# Fitting a minibinder to methylated-DNA--protein-cysteine methyltransferase

The surface this binder covers is a patch of helices and loops, where a phenylalanine and several small alanines lie among mostly basic side chains. It belongs to methylated-DNA--protein-cysteine methyltransferase, a protein that repairs alkylated DNA.

Target sequence: MQLYCMNMDSPVGMLKLVAHDHALLAVIWENENPDRVPLNIMLDQVEHPILSQARQQLTEYFAQERQHFELPLELNGTDFQKKVWSALLKIPYGETRRYKDIAVEIGHEKAVRAVGAANGKNPISIIVPCHRIVGTNGSLTGFAGGLENKSYLLALESKLNKS

Starting minibinder, 83 residues: FNNIKIDEEVKEKLKKIAELASENSKISADVAYAIALAYLTALAKAKSEKEAREILEEFKKDYPGLLELMKKYLPQFEVFRKA

Predicted starting complex, target first:
């Protein structure tokens, strides 16, 4: 399957968007661990309808003009990982959940560390809202973008300064 | 701090551990693998002996059978020899 990618500037650094012919596969942070989303050689900076849609929707999201993404996604991972990522997708914009809440939802209430690890392996950052899980355990942070970017995204989605 | 490297050989051992765990418990091999990998990763990232002990205590409390399999099939890691 041919992979396509595109870079975009953002308030959280340069993001790399990766798609194939029919779905978005990844949103990759600037300077992140290359093993988090292991991808093969791809055509760089090619205009592609899915990449253009993703860039436009992320631009709108960062401008606080979009709260929900309407993109075809393909989440590749283990059955456990996909259960966690599916639960993340249900967290509404501006809300948060604890890792334990996700563990309970997927039927494995004691598997909090495994949920955290799956969250950190989320291939489509931001769009699958891995930043909306908050925890009290530093060893279970499970967020690939770093604490500064997580804080930015949570503040962006927060309406603390709005009535 | 710990001398734990999670390469493909270790991951294959974790898959076999997970299959064995699923035969004697209510959790599937997929879930057991995710749990085992998460604990091994946490132990690999532990910054102190105290942190490693806390992780092992949690593991033993919540998934004692899985921990025993990890000890049996991953003896190359010192953390399991001293747990």
């Amino acid at each position: 399957m041919q992979l396509y990618c595109m870079n975009m500037d953002s308030p959280v650094g340069m993001l790399k968007l990766v798609a194939h012919d029919h779905a978005l596969l990844a949103v990759i942070w600037e300077n992140e661990n290359p093993d988090r989303v292991p991808l093969n050689i791809m055509l760089d900076q090619v205009e592609h309808p899915i990449l253009s849609q993703a860039r436009q929707q992320l631009t709108e999201y960062f401008a606080q003009e979009r709260q929900h993404f309407e993109l075809p996604l393909e989440l590749n991972g283990t059955d456990f990982q996909k259960k966690v990522w599916s639960a993340l997708l249900k967290i509404p914009y501006g809300e948060t959940r604890r890792y334990k809440d996700i563990a309970v939802e997927i039927g494995h209430e004691k598997a909090v560390r495994a949920v955290g690890a799956a969250n950190g392996k989320n291939p489509i950052s931001i769009i699958v809202p891995c930043h909306r899980i908050v925890g009290t355990n530093g060893s279970l942070t499970g967020f690939a973008g770093g604490l500064e970017n997580k804080s930015y995204l949570l503040a962006l989605e927060s309406k603390l300064n709005k009535s | 701090f710990n001398n734990i490297k999670i390469d493909e050989e270790v991951k294959e051992k974790l898959k076999k551990i997970a299959e064995l765990a699923s035969e004697n418990s209510k959790i599937s091999a997929d879930v057991a693998y995710a749990i085992a990998l998460a604990y091994l990763t946490a132990l690999a990232k532990a910054k102190s002996e105290k942190e490693a002990r806390e992780i092992l205590e949690e593991f033993k409390k919540d998934y004692p059978g899985l921990l025993e399999l990890m000890k049996k099939y991953l003896p190359q890691f010192e953390v399991f020899r001293k747990a």

In the starting design, the binder's helix 2 runs across target residues D79, F80, H108, A111, R113 and A114. Helix 3 and the loop after it reach the target's K110, A111 and R113.

All structures here are computed, and every outcome is an assessment of the modelled interface rather than a measurement. Each trial makes a mutation in the parent, meaning the best design so far.

## Helix 1 and the middle of helix 2

Problem: What does E19K, a charge reversal in the binder's helix 1, do to the starting design?

Solution: E19K is predicted to be advantageous. Neither the glutamate nor the lysine keeps up any contact with the target, so the contacts do not explain the gain. An effect on the binder's own helix or charge distribution is possible. The mutation is carried forward into the new parent.

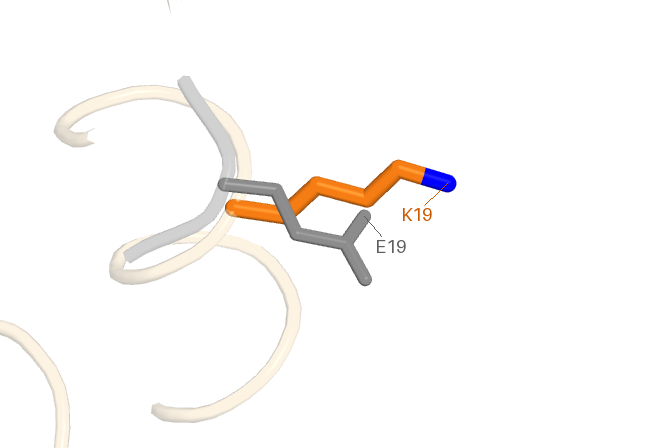
E19K, with the old side chain in gray and the new one in orange; target residues, blue in the close-ups, are too distant to be drawn here. Throughout, dashed lines are the polar contacts of just the one model drawn; a bond that most other predictions lack is treated as absent in the text.

Problem: How does the parent respond to A38Y, in the middle of helix 2?

Solution: The prediction for A38Y is strongly damaging. The binder's A38 rests against target R113 and A114, whereas the tyrosine variant cannot be placed on the target with confidence. A methyl group lets helices approach closely, and an aromatic ring probably has no room in that gap.

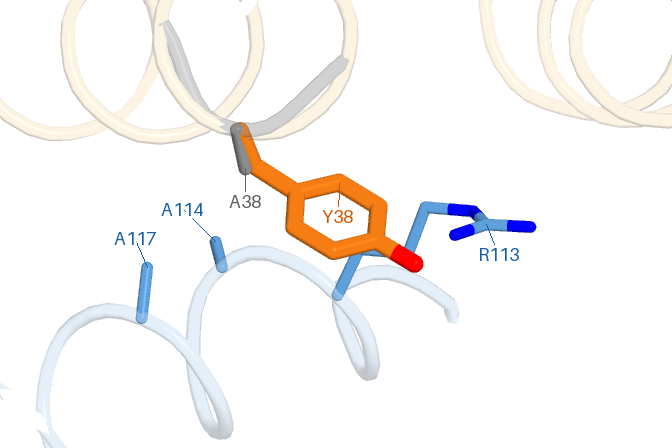
A38Y superimposed on the parent's pose, with target R113, A114 and A117.

Problem: What follows from K11A, which shortens a side chain in helix 1?

Solution: K11A is predicted to be tolerated, with essentially no change. Neither residue has a lasting contact with the target, which fits a position that contributes little to the interface. The parent keeps K11.

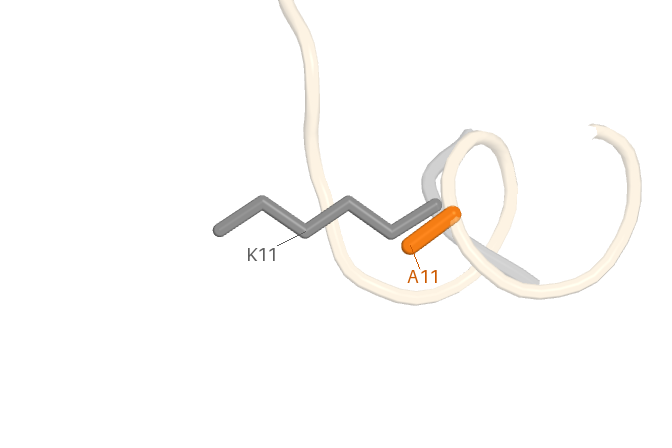
K11A, with no target residue near enough to be drawn.

## The rim along the target's H108 to A111 loop

Problem: What happens with Y63K, in the binder's loop after helix 3?

Solution: Y63K is predicted to be severely damaging. The tyrosine lies against target K110 and hydrogen-bonds to the backbone of A111. The lysine finds no stable partner, and the binder adopts another pose. Losing the ring and its hydroxyl likely removes an anchor, and a positive charge beside K110 may add to the cost.

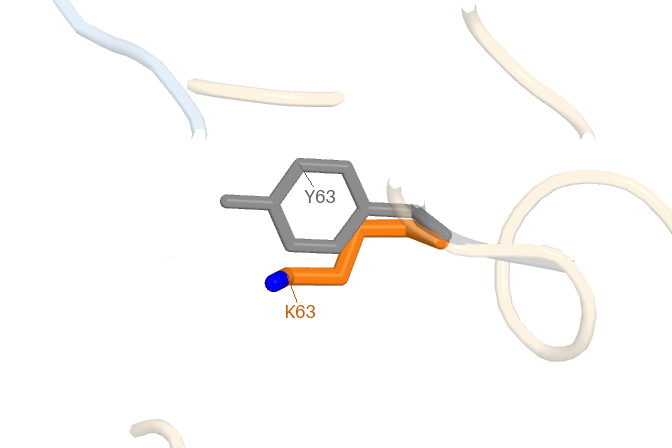
Y63K, with the parent overlaid on the variant's pose and no target residue close enough to show.

Problem: How does V31I, which adds one carbon early in helix 2, fare?

Solution: Small as it is, V31I comes out as strongly damaging in the prediction. The valine touches target H108, and the isoleucine touches both H108 and F80. Extra contact need not mean a better fit: the longer branch may crowd this part of the interface, though the contacts alone do not show why the cost is so large.

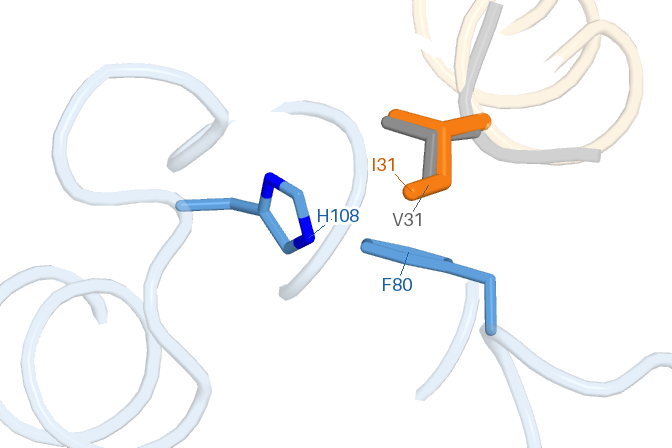
V31I beside target F80 and H108.

Problem: What does Y63S, a small polar residue in the binder's loop, bring?

Solution: A severely damaging effect is predicted for Y63S. The parent's contacts with target K110 and A111 give way to a model with no reliable placement. Serine retains a hydroxyl, but presumably lacks the reach and packing surface of tyrosine. Since serine is neutral, charge alone cannot account for the results at this position.

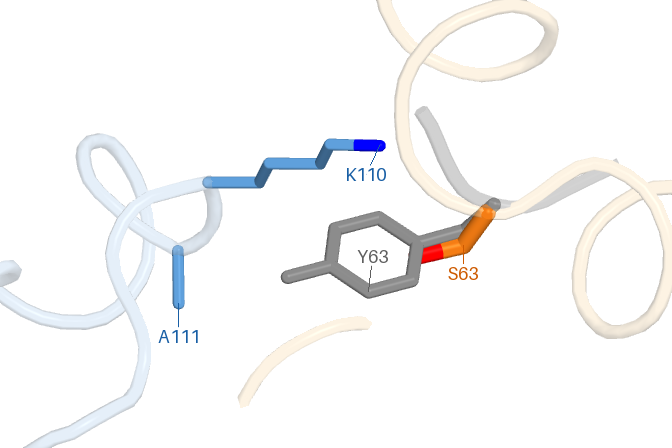
Y63S superimposed on the parent's pose, with target K110 and A111.

## Helices 2 and 3 around the target's K110 to A114

Problem: What is the effect of I55L, an exchange of isomers in helix 3?

Solution: I55L is predicted to be highly damaging. Both side chains only graze target R113, but the pose shifts, and the binder's A42 and E58 stop packing against that arginine. The shape of I55 therefore seems to matter indirectly, perhaps by setting how helices 2 and 3 sit together.

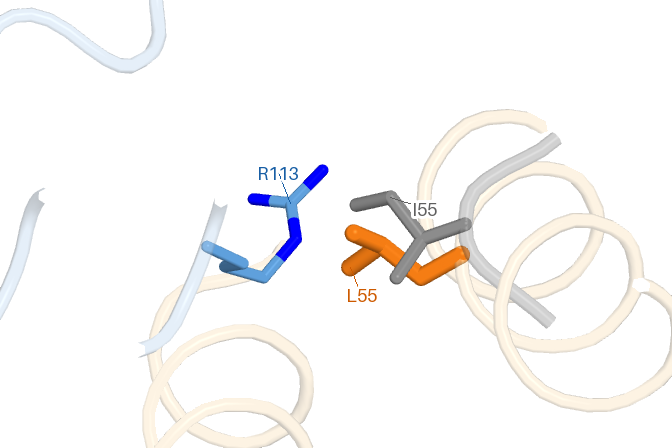
I55L near target R113.

Problem: How does D62H, at the end of helix 3, compare with the parent?

Solution: The model predicts D62H to be damaging. The aspartate sits against target K110, where a negative charge is a natural match. With histidine the binder sits differently, and the new residue meets target T136 and hydrogen-bonds to N137. These contacts apparently do not make up for the original arrangement.

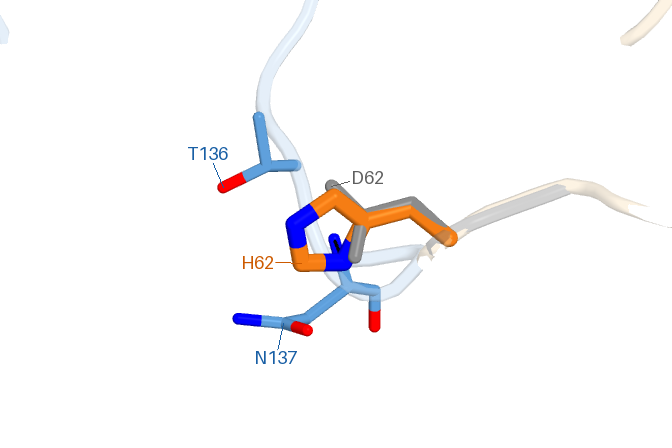
D62H with target T136 and N137, the parent overlaid on the variant's pose.

Problem: What comes of Y63H, which puts a different aromatic ring in the binder's loop?

Solution: Y63H is predicted to be damaging, though less so than lysine or serine. In place of the contacts with target K110 and A111, the histidine hydrogen-bonds to the backbone of T136 and G138 and leans on N137, in a different pose. A polar ring alone seems insufficient, suggesting that tyrosine's length and hydroxyl work together.

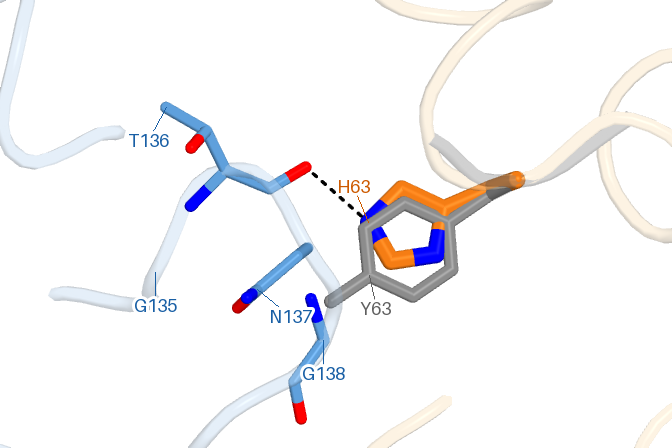
Y63H with target G135, T136, N137 and G138, the parent overlaid on the variant's pose.

Problem: What does the aliphatic mutation A38L do in helix 2?

Solution: For A38L, the predicted effect is strongly damaging. The alanine's close fit against target R113 and A114 is replaced by an uncertain pose. Leucine and tyrosine differ in chemistry but are both much larger than alanine, which points to space as the constraint.

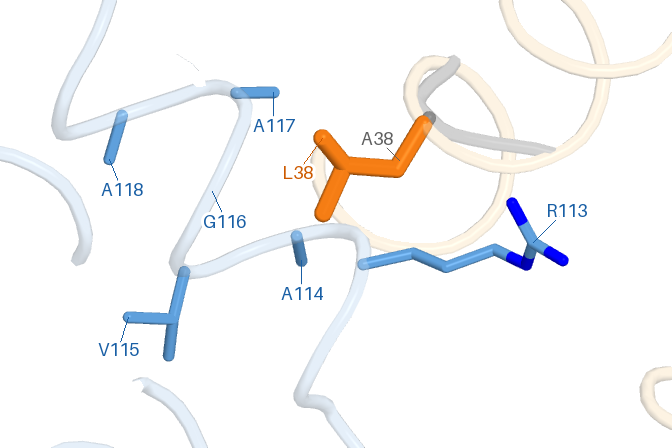
A38L superimposed on the parent's pose, with target residues R113 through A118.

Problem: How does I35T, one turn earlier in helix 2, turn out?

Solution: I35T is predicted to be very damaging. The isoleucine packs against target A111, while the threonine merely brushes A114. Threonine keeps the branching near the backbone but is shorter and more polar, so it probably leaves this small nonpolar surface poorly covered.

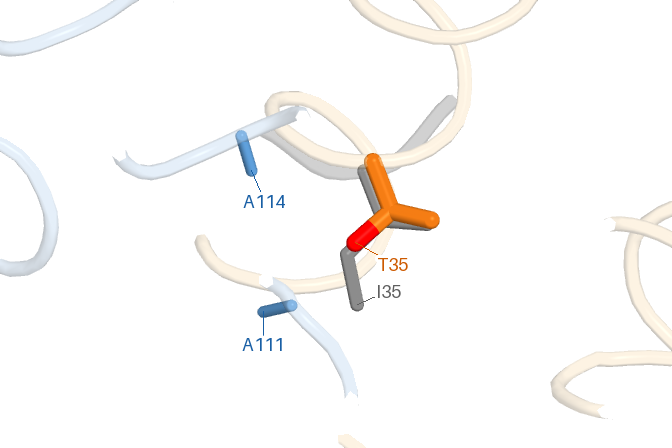
I35T with target A111 and A114.

Problem: What happens when I55W places a tryptophan in helix 3?

Solution: The prediction marks I55W as severely damaging. The isoleucine has only glancing contact with target R113, yet the variant has no dependable pose at all. Taken with I55L, this suggests that the local packing depends on isoleucine's shape, and that being hydrophobic is not enough.

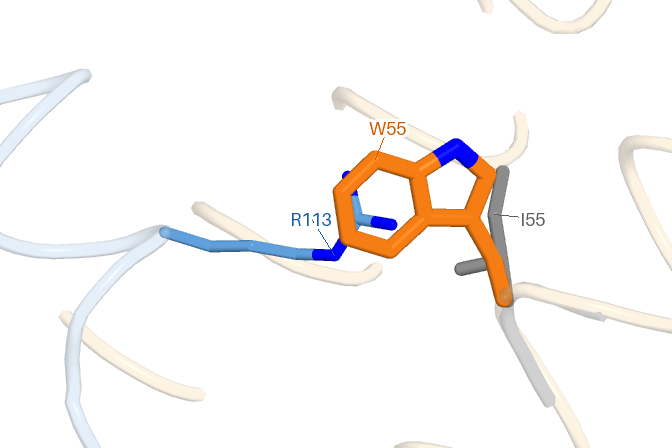
I55W superimposed on the parent's pose, with target R113.

## Along helix 2, from the target's F80 to its R113 helix

Problem: What does D30Q, near the start of helix 2, change?

Solution: D30Q is predicted to be damaging. The aspartate nestles against target D79 and F80 and hydrogen-bonds to the backbone of F80. The glutamine instead touches target A155, with the binder in another pose. Although glutamine can form hydrogen bonds, its extra length and lack of charge may suit that backbone site less well.

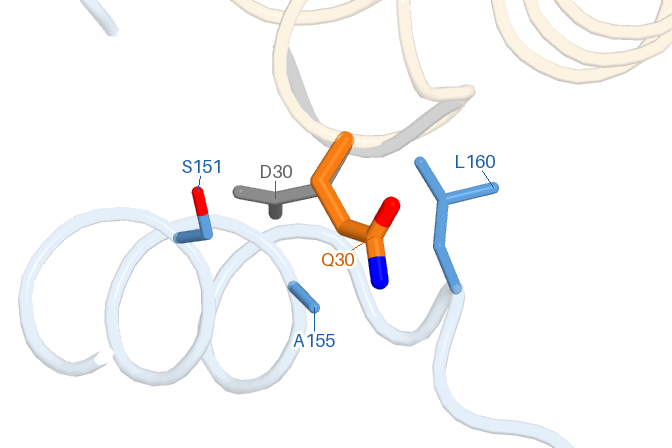
D30Q with target S151, A155 and L160, the parent overlaid on the variant's pose.

Problem: And what of D30L, a nonpolar residue at the same position?

Solution: D30L, too, is damaging in the prediction. The binder again lies differently, with the leucine against target S151, A155 and L160 rather than D79 and F80. A leucine side chain cannot hydrogen-bond, and both mutations here fit the idea that a short acceptor helps hold helix 2 in register.

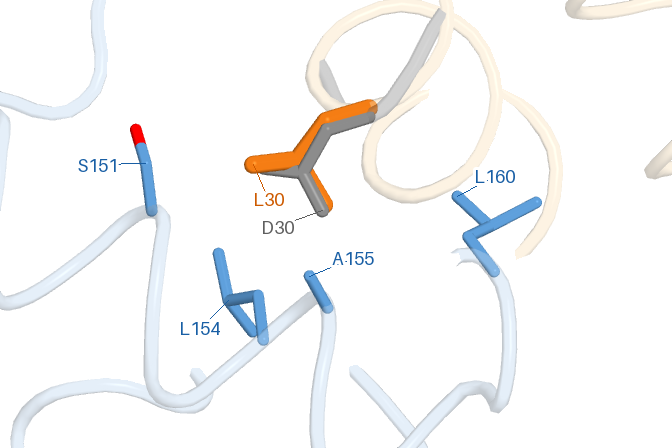
D30L with target S151, L154, A155 and L160, the parent overlaid on the variant's pose.

Problem: How does the design respond to A42P, farther along helix 2?

Solution: A damaging effect is predicted for A42P. The alanine packs against target R113, which the proline hardly reaches. Proline also lacks the backbone NH that a helix uses for hydrogen bonding, so a local distortion may loosen the contact.

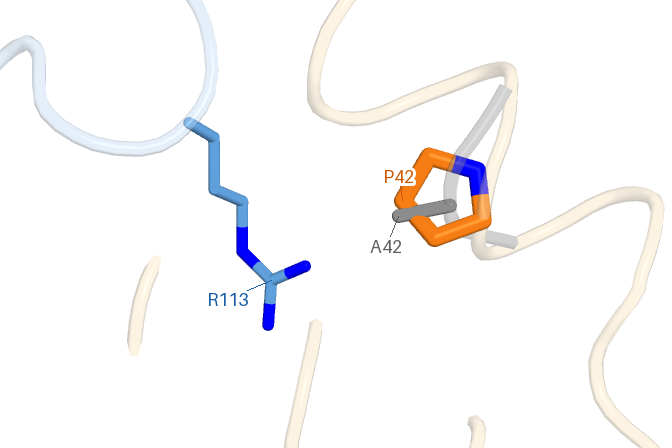
A42P beside target R113.

Problem: What results from V31Y, an aromatic residue early in helix 2?

Solution: V31Y is predicted to be strongly damaging. Where the valine meets target H108, the tyrosine meets F80 as well, but the binder's neighboring D30 loses its packing against target D79. As with isoleucine, added bulk probably disturbs the seating of this end of the helix.

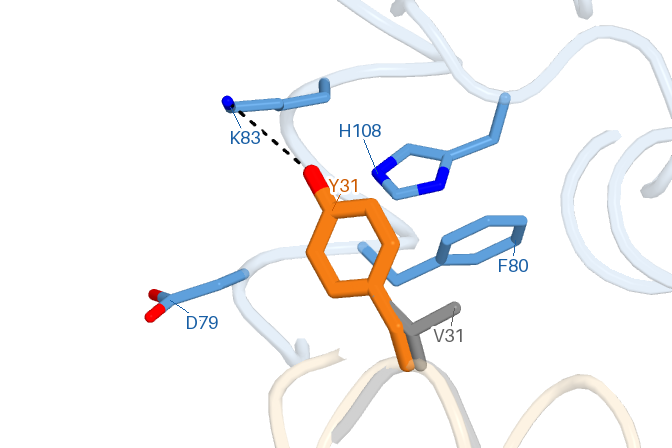
V31Y among target D79, F80, K83 and H108.

Problem: What does T41E, an acidic residue in helix 2, do?

Solution: The prediction for T41E is advantageous. The threonine has no persistent contact with the target, whereas the glutamate forms a salt bridge with target K121. Its length and negative charge appear to let it reach a basic side chain beside the existing interface. T41E joins E19K in the parent.

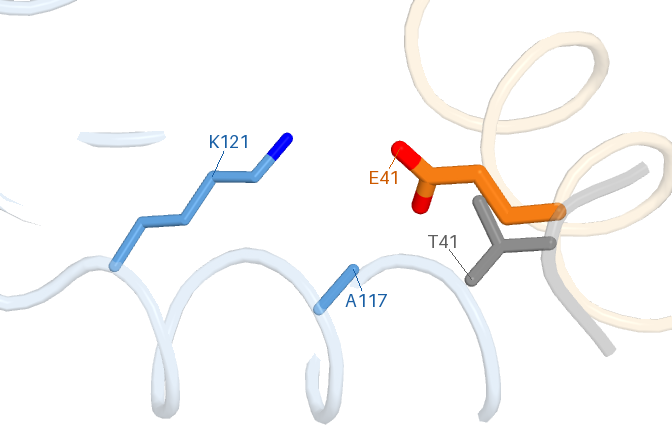
T41E with target A117 and K121.

Problem: How does V31H, in helix 2, fare in this new parent?

Solution: V31H is predicted to be highly damaging. In this parent the valine rests on both F80 and H108 of the target. The histidine keeps those contacts, adds target K83 and hydrogen-bonds to D79 and H108, but the binder's D30 no longer packs against F80. The new bonds apparently cannot offset a poorer fit, in keeping with the other larger residues tried here. The parent keeps V31.

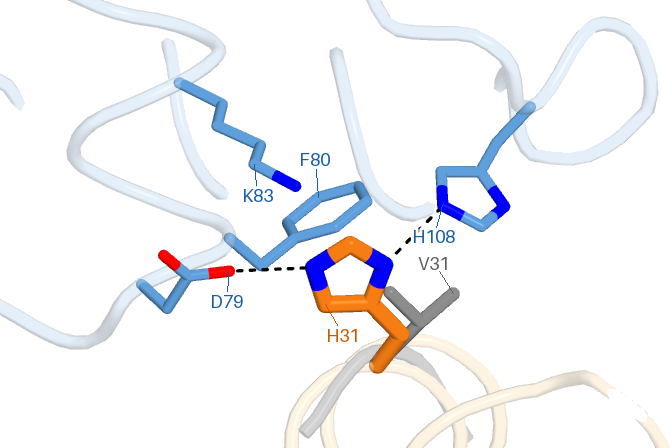
V31H among target D79, F80, K83 and H108.

## The whole interface

The best design is E19K+T41E. It is predicted to be far better than the starting design, and its interface is modelled with confidence.

Final sequence: FNNIKIDEEVKEKLKKIAKLASENSKISADVAYAIALAYLEALAKAKSEKEAREILEEFKKDYPGLLELMKKYLPQFEVFRKA

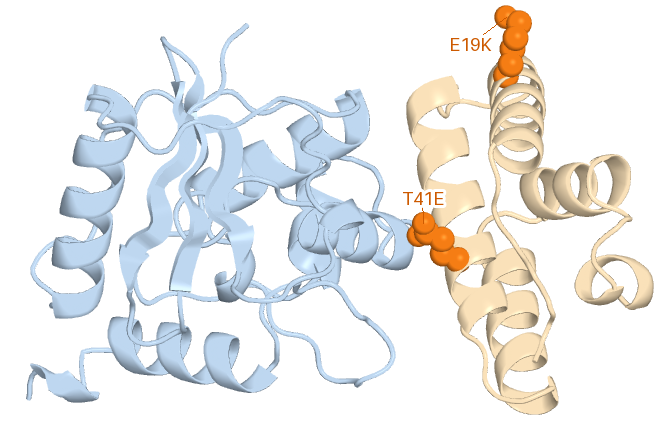
The final complex, with the target in pale blue, the binder in pale orange and the side chains from E19K+T41E as orange spheres.

The predictions favor a binder that lays helix 2 close against the target, with nonpolar side chains of closely matched size. That means valine at binder position 31 against target F80 and H108, isoleucine at 35 over A111, and alanines at 38 and 42 against R113. The binder's A34 also packs against target F80, and its Y39 against R113, although no trial tests either.

Around this core, the predictions favor polar anchors on the target's backbone: binder D30 to target F80, despite the like charge of target D79 nearby, and binder Y63 to target A111. Acidic residues suit the basic rim, where binder E41 pairs with target K121, the untested binder E58 pairs with target R113, and binder D62 lies against target K110. Isoleucine is preferred at binder position 55, probably as structural support, and lysine at 19, for reasons the contacts do not reveal.

The changes to avoid, according to these models, are extra bulk at binder positions 31 and 38, a shorter polar residue at 35, proline at 42, a reshaped side chain at 55, and the loss of D30, D62 or Y63. A new contact is favored when it adds a complementary charge at the edge and leaves the existing fit intact.